Biochemist: The target is excinuclease ABC subunit A: MIRSFRCRDTQALFSGKPVRRFGSIARVAFRKLSLRKLAILDAAAGLNDLQIPPGNRLEPLRGDRHGQHSIRINDQFRLCFHWTEAGPEDVEIVDYH

The starting antibody Fv, with heavy (HC) and light (LC) chains each numbered sequentially, is: VH: EVQLQQSGPELEKPGASVKISCMASGYTFTYSTANWVKQSNGKSLEWIGNIVLNNDSTRYNQKFKDKATLTVDKSSSTAYMQLKSLTSEDSAVYYCARYVDDDGSYDDEYYWGQGTSVTVSS VL: DIVMTQSPATLSVTPGDRVSLSCRASQSIFDELHWYQQKSHESPRLLIKYASDSGIPSRFSGSGSGSDFTLSINSVEPEDVGVYYCQNFGIRRQTFGSGTKLEIK

A model of the two together, with the target as the first chain:
């Protein structure tokens, strides 16, 4: 279960609220895919659960995000988070381009 | 195309154990996940559990956690399911179904094996 | 535990008909629903993943999000005879519906 979000847009998206940043357009597919990945993160009981499906490309992060992990949304975006015993925290959609 | 090949039919006595294999061919897997499903009477489908072949992590349906053990052989890309303490209620067709991580797509392909019939009789 | 309820149990149709099969989840599962076709003496075959991703063949389509889902066949063919299952596809728990049998009159 997701414990916290790092950005308001990601939290609003997960709560089913309209989000200007994710706009109207071809972003319907992106919104659906982002919600799918958020639901996967919310349902995970351990970090290894996030290797399912393998297209999540679960990876530990380096540098400024050391101690965080990410799963892939698409070629441009990932979900970043801290994994804790209570669940994922500081969840954020991040542009990796 | 990926082909999943399960081991052949099993006829066992009550109290025995059986081990079913599920091998992928025609593809080298970097990542793979195997789900196992029981089909009773040609109708009822029940999820048994899954295993990630890369790190052996498992998840079980509570109903089957004392019945089934999931393992893998990474070198052959083969998933296994062992059923112990067989009873007539374990008579069913058992399927493996596997994700294949392939080409960097965010949508994974998902394939089913042909099924393995297990019959438990005295 | 999420219960998947399919209706109708049996659907008898004429080739060329447009038909719809219903699947309801006992709680919201967003889009974590797959549709399968199982022909006699065969393994299940994935038709639709994530509720509405493209079906193969294209006459199959899925719709719905949350708890109410529909599989549509826009023109039934004789080879479509079989049982159709919906599945809540979660990482840690998966549940199948009891199926809808499709028959040709």
């Amino acid at each position: 279960m997701i414990r916290s979000f790092r950005c308001r847009d990601t939290q609003a998206l997960f709560s089913g609220k309209p989000v200007r940043r994710f706009g109207s357009i071809a972003r319907v597919a992106f919104r659906k895919l982002s919600l799918r990945k958020l639901a996967i993160l919310d349902a995970a009981a351990g970090l290894n659960d996030l290797q399912i499906p393998p297209g999540n490309r679960l990876e530990p992060l380096r540098g400024d995000r050391h101690g965080q992990h990410s799963i892939r949304i698409n070629d441009q975006f990932r979900l970043c988070f801290h994994w804790t015993e209570a669940g994922p925290e500081d969840v954020e959609i991040v542009d990796y381009h | 195309e990926v082909q999943l090949q399960q081991s052949g039919p099993e006829l066992e006595k009550p109290g025995a154990s059986v081990k079913i294999s599920c091998m992928a061919s025609g593809y080298t897997f970097t990542y793979s996940t195997a789900n196992w499903v029981k089909q009773s009477n040609g109708k009822s489908l029940e999820w048994i559990g899954n295993i990630v072949l890369n790190n052996d992590s498992t998840r079980y349906n509570q109903k089957f956690k004392d019945k089934a053990t999931l393992t893998v052989d990474k070198s052959s890309s083969t998933a296994y399911m062992q059923l112990k303490s067989l009873t007539s209620e374990d008579s069913a067709v058992y399927y493996c179904a596997r994700y294949v991580d392939d080409d960097g797509s965010y949508d994974d392909e998902y394939y089913w094996g042909q099924g393995t019939s297990v019959t438990v009789s005295s | 535990d999420i219960v998947m309820t399919q209706s109708p149990a049996t659907l008898s149709v004429t080739p060329g008909d447009r038909v719809s099969l219903s699947c309801r989840a006992s709680q919201s599962i967003f889009d974590e629903l797959h549709w399968y076709q199982q022909k006699s003496h065969e393994s299940p075959r994935l038709l639709i993943k994530y509720a509405s991703d493209s079906g193969i063949p294209s006459r199959f389509s899925g719709s719905g999000s949350g708890s109410d889902f529909t599989l549509s066949i826009n023109s039934v063919e004789p080879e479509d005879v079989g049982v159709y299952y919906c599945q809540n596809f979660g990482i840690r728990r998966q549940t199948f519906g009891s199926g809808t049998k499709l028959e040709i009159k």

Structural biologist: Every structure here, and every gain, loss or tie, is a computed estimate rather than a measurement.

Biochemist: Would a mutant with glycine in place of HC Ser105 and asparagine in place of LC Ile91 beat the starting design?

Structural biologist: Probably not; it is predicted to fall short. Ser105, in CDR-H3, only grazes target Arg72, while Ile91, in CDR-L3, rests against target Ile40 and Asp49. A polar amide may suit Ile40 poorly, but the mutant has no reliable pose, and either mutation could be responsible.

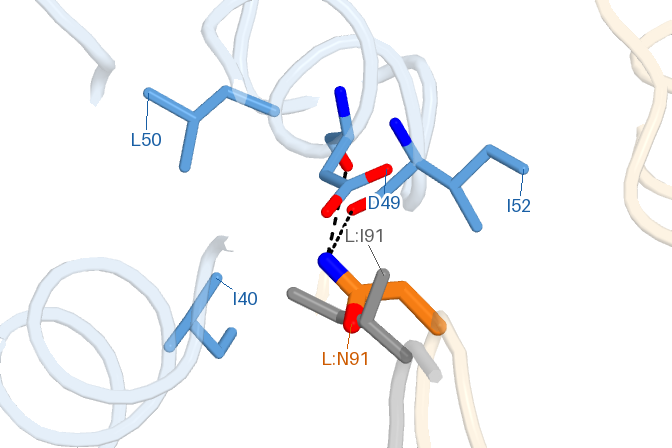
Asparagine (orange) in place of LC Ile91 (gray), with target Ile40, Asp49, Leu50 and Ile52 (blue). Dashes in these pictures mark polar contacts in a single prediction; the discussion ignores those that don't recur across predictions.

Biochemist: Would leucine in place of HC Arg59 be preferred?

Structural biologist: No, the starting design is predicted to bind far better. This CDR-H2 arginine forms a salt bridge with target Asp49, hydrogen-bonds to the Asn48 backbone and touches Ile52. Leucine can make neither polar interaction, which probably explains the loss.

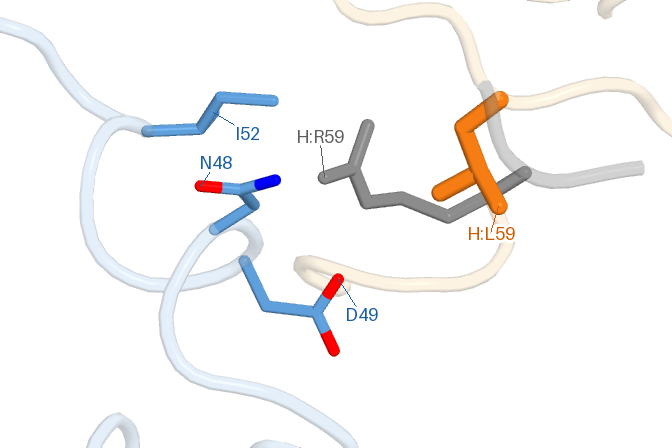
Leucine in place of HC Arg59, with target Asn48, Asp49 and Ile52.

Biochemist: Is phenylalanine in place of LC Asp53, with proline in place of LC Ile91, an improvement or a regression?

Structural biologist: A predicted regression. Asp53, in CDR-L2, pairs with target Lys32 and Arg36. Phenylalanine removes that charge, and proline may distort CDR-L3, though their effects can't be separated.

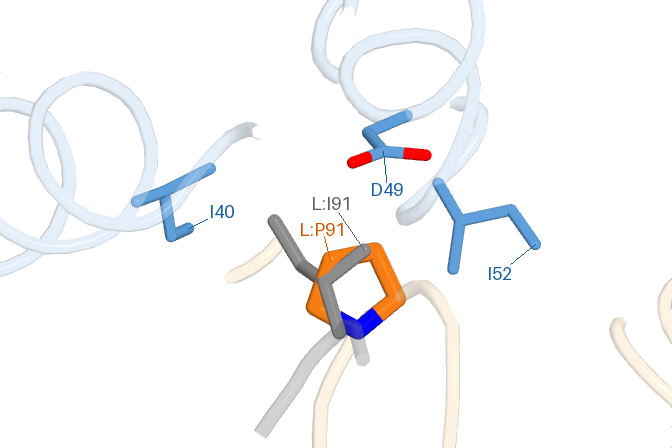
Proline in place of LC Ile91, with target Ile40, Asp49 and Ile52.

Biochemist: What affinity change is expected from phenylalanine in place of HC Ser57?

Structural biologist: A predicted increase, so this becomes the working design. The CDR-H2 serine hardly reaches target Asn48, whereas the ring lies against both Asn48 and Asp49. Covering more surface apparently outweighs losses nearby, including HC Arg59's hydrogen bond.

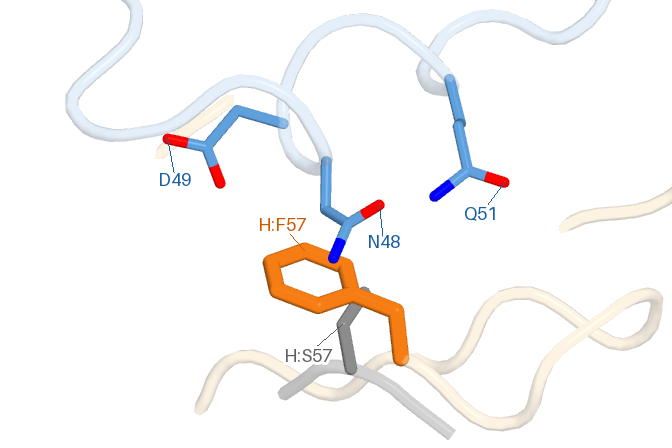
Phenylalanine in place of HC Ser57, with target Asn48, Asp49 and Gln51.

Biochemist: Would valine in place of HC Ser105, plus arginine in place of LC Ser52, beat that working design?

Structural biologist: Probably not; modelled binding weakens. Ser105's backbone hydrogen bond to target Arg72 gives way to a valine contact with Leu33. Ser52's bond to target Lys32 disappears, perhaps because arginine and lysine repel. The pose also shifts, and HC Asp101 loses its salt bridge to target Arg57.

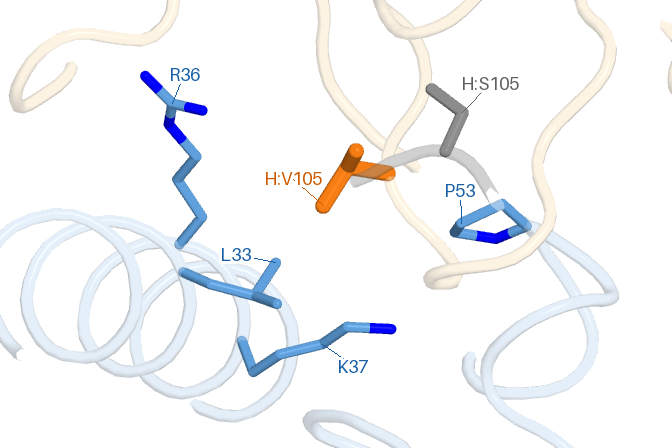
Valine in place of HC Ser105, the old binder overlaid on the new pose, with target Leu33, Arg36, Lys37 and Pro53.

Biochemist: Would asparagine in place of LC Ile91 and valine in place of LC Arg92 be preferred?

Structural biologist: No, the working design is expected to bind far better. Ile91 now nestles against target Ile40, Ala43 and Ala44, and Arg92 against Ala45. The mutant can't be placed confidently, but it plausibly covers this nonpolar patch less well.

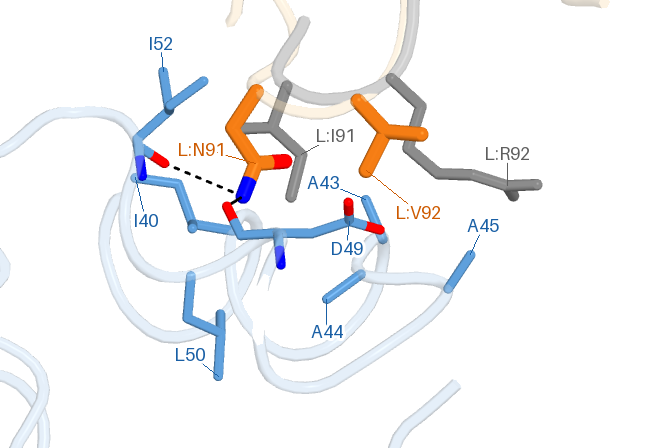
Asparagine and valine in place of LC Ile91 and Arg92, with target residues including Ile40, Ala43, Ala44 and Ala45.

Biochemist: Is aspartate in place of HC Asn55, with glycine in place of LC Asp53, a step forward or back?

Structural biologist: A large step back in predicted binding. Asn55, in CDR-H2, hydrogen-bonds to target Gln51, and Asp53 bridges to target Lys32 and Arg36. Aspartate lacks the amide's donor and glycine has no charge, so both could contribute.

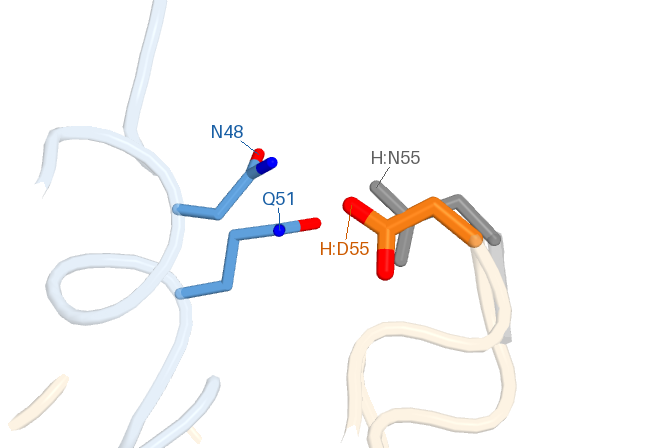
Aspartate in place of HC Asn55, overlaid on the earlier pose, with target Asn48 and Gln51.

Biochemist: How should affinity change with glutamine in place of LC Tyr50?

Structural biologist: A large decrease is predicted. This CDR-L2 ring lies against target Arg36. Aromatic faces make good partners for arginine's flat, charged group, and flexible glutamine is presumably a poor substitute.

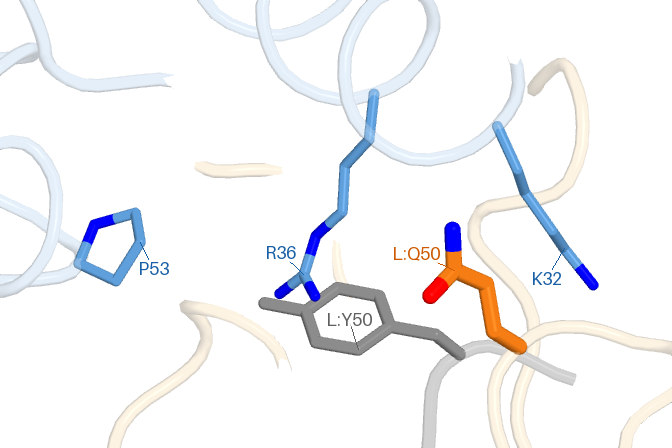
Glutamine in place of LC Tyr50, with target Lys32, Arg36 and Pro53.

Biochemist: Suppose the HC had methionine in place of Phe57, leucine in place of Arg59 and histidine in place of Ser105. Would it beat the working design?

Structural biologist: Probably not; it is computed to fall far short. It gives up the ring against target Asn48 and Asp49 and the salt bridge to Asp49, and may disturb the backbone bond to Arg72. Leucine was already costly alone, so this says little about the other two.

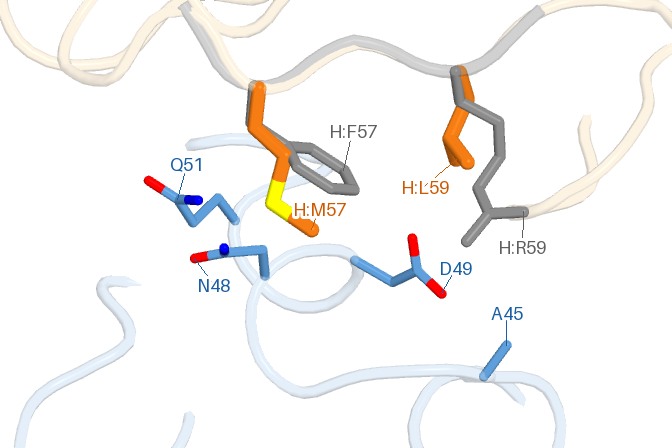
Methionine and leucine in place of HC Phe57 and Arg59, overlaid on the earlier pose, with target Ala45, Asn48, Asp49 and Gln51.

Biochemist: Would tyrosine in place of HC Asp101 and aspartate in place of LC Ser52 be preferred?

Structural biologist: Yes, predicted binding improves, and both join the working design. Tyr101, in CDR-H3, sacrifices the salt bridge to target Arg57 but spreads across Pro54, Gly55, Arg57 and Arg72, hydrogen-bonding to the last. Asp52 turns a hydrogen bond with target Lys32 into a salt bridge. Either or both could supply the gain.

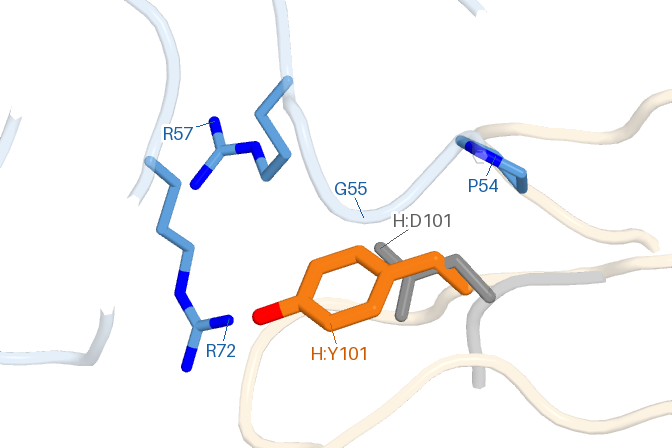
Tyrosine in place of HC Asp101, with target Pro54, Gly55, Arg57 and Arg72.

Biochemist: Is aspartate in place of HC Tyr106 an improvement or a regression?

Structural biologist: Neither; it is predicted to perform on par, and isn't kept. This CDR-H3 tyrosine now only brushes target Arg72, so there seems little to lose. The aspartate sits near the like-charged target Asp75 without evident cost.

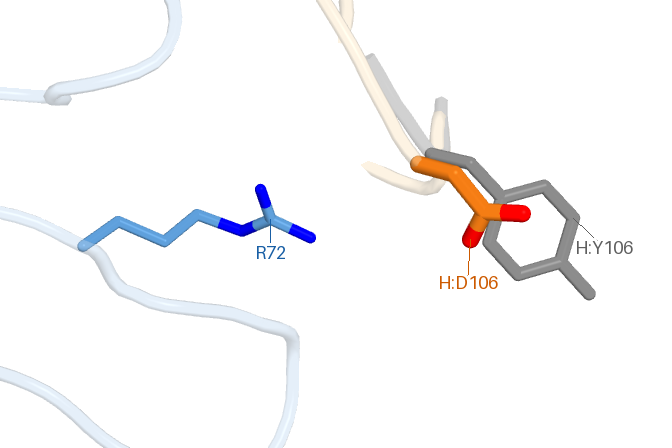
Aspartate in place of HC Tyr106, with target Arg72.

Biochemist: What is the expected effect of aspartate in place of HC Tyr31?

Structural biologist: Lower predicted affinity. The CDR-H1 tyrosine leans on target Arg57 and hydrogen-bonds to it. Aspartate, despite its complementary charge, may be too short, and merely skims Pro54. HC Tyr101 also loses its hold on target Arg72.

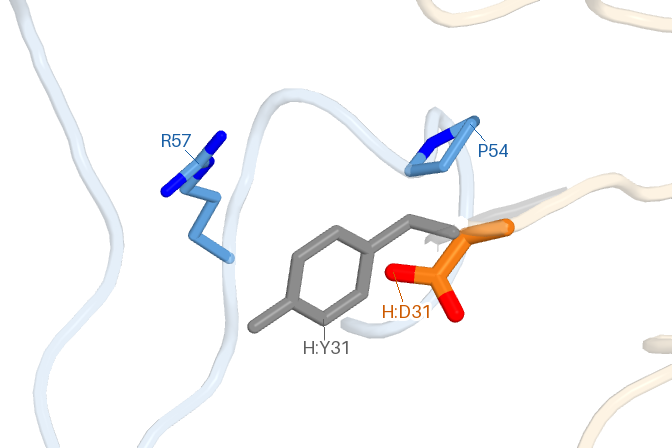
Aspartate in place of HC Tyr31, with target Pro54 and Arg57.

Biochemist: Would serine in place of HC Tyr31, isoleucine in place of HC Ser105 and glutamate in place of LC Phe30 beat the working design?

Structural biologist: Probably not; predicted binding is far weaker. Ser31 touches target Pro54 instead of Arg57, and Ile105 finds no lasting partner. In CDR-L1, Phe30's packing against target Leu35 and Arg36 dwindles to a glancing contact with Ala39. Losing two rings may be the cause, though no mutation is isolated.

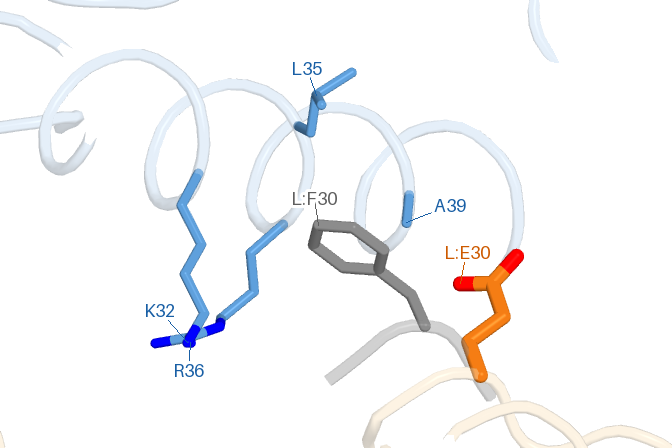
Glutamate in place of LC Phe30, with target Lys32, Leu35, Arg36 and Ala39.

Biochemist: Would serine in place of HC Asn55, aspartate in place of HC Tyr106 and phenylalanine in place of LC Glu32 be preferred?

Structural biologist: Yes, this mutant is modelled to bind better, and all three are kept. Glu32, in CDR-L1, scarcely meets target Ile40, whereas phenylalanine covers the helix at Arg36, Ala39 and Ile40. Ser55 retains the hydrogen bond to target Gln51 but not that to Asn48, and Asp106 stays marginal. The new ring is a plausible contributor, but isn't tested alone.

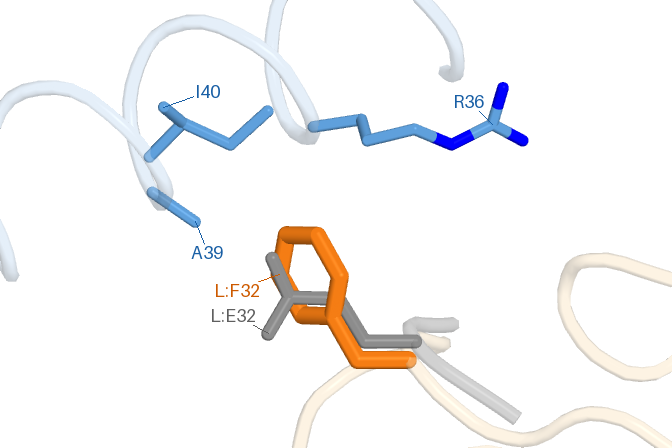
Phenylalanine in place of LC Glu32, with target Arg36, Ala39 and Ile40.

Biochemist: Is lysine in place of HC Tyr31 a gain or a loss?

Structural biologist: Neither; predicted binding is about level, so tyrosine stays. Lysine trades the contacts with target Arg57 for packing against Pro54. Its long chain may compensate where aspartate couldn't, though the contacts don't fully explain the tie.

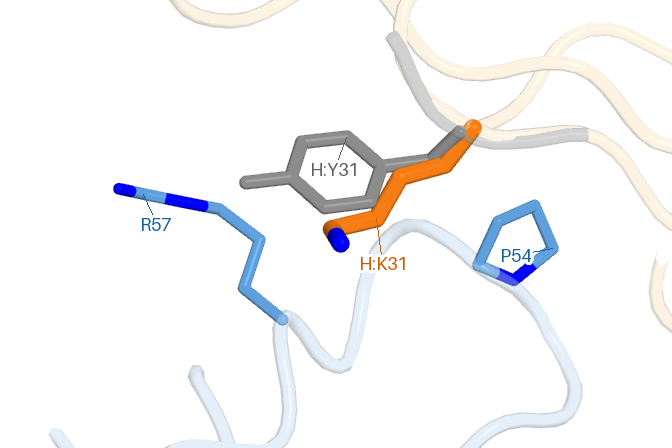
Lysine in place of HC Tyr31, with target Pro54 and Arg57.

Biochemist: Which design is best overall?

Structural biologist: The one with HC Ser55, Phe57, Tyr101 and Asp106, and LC Phe32 and Asp52. It is predicted to bind far better than the start, with moderate confidence in its interface: VH: EVQLQQSGPELEKPGASVKISCMASGYTFTYSTANWVKQSNGKSLEWIGNIVLNSDFTRYNQKFKDKATLTVDKSSSTAYMQLKSLTSEDSAVYYCARYVYDDGSDDDEYYWGQGTSVTVSS VL: DIVMTQSPATLSVTPGDRVSLSCRASQSIFDFLHWYQQKSHESPRLLIKYADDSGIPSRFSGSGSGSDFTLSINSVEPEDVGVYYCQNFGIRRQTFGSGTKLEIK

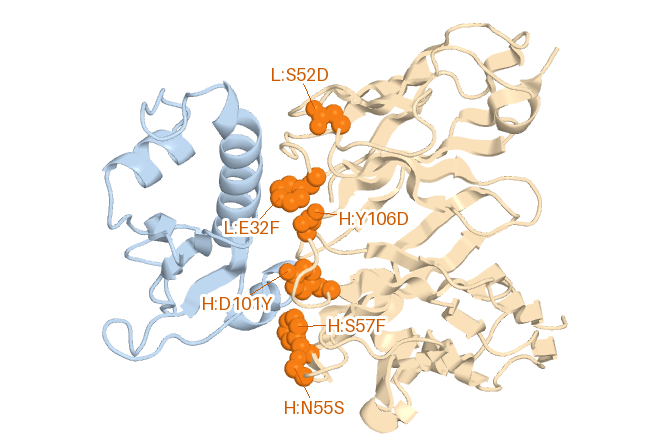
The final complex, with the target pale blue, the binder pale orange and side chains that differ from the start as orange spheres.

Biochemist: So what does this target want from a binder?

Structural biologist: Along the target's helical stretch from Lys32 to Ala43, the predictions favor aromatics at LC 30, 32 and 50 around Arg36, acids at LC 52 and 53 facing its positive charges, and nonpolar isoleucine at LC 91. Around target Asn48 and Gln51, they favor a ring at HC 57 and a neutral hydrogen-bonding group at HC 55. They also prefer arginine to leucine at HC 59, although its salt bridge is absent from the final model. Near target Pro54, Arg57 and Arg72, they favor tyrosine at HC 101 and tyrosine or lysine at HC 31, while HC 106 accepts tyrosine or aspartate.

They disfavor glutamine at LC 50 and aspartate at HC 31. Removing the charge at LC 53, putting arginine at LC 52 or replacing LC Ile91 also looks unfavorable, but like several of the preferences, that rests on combined mutations.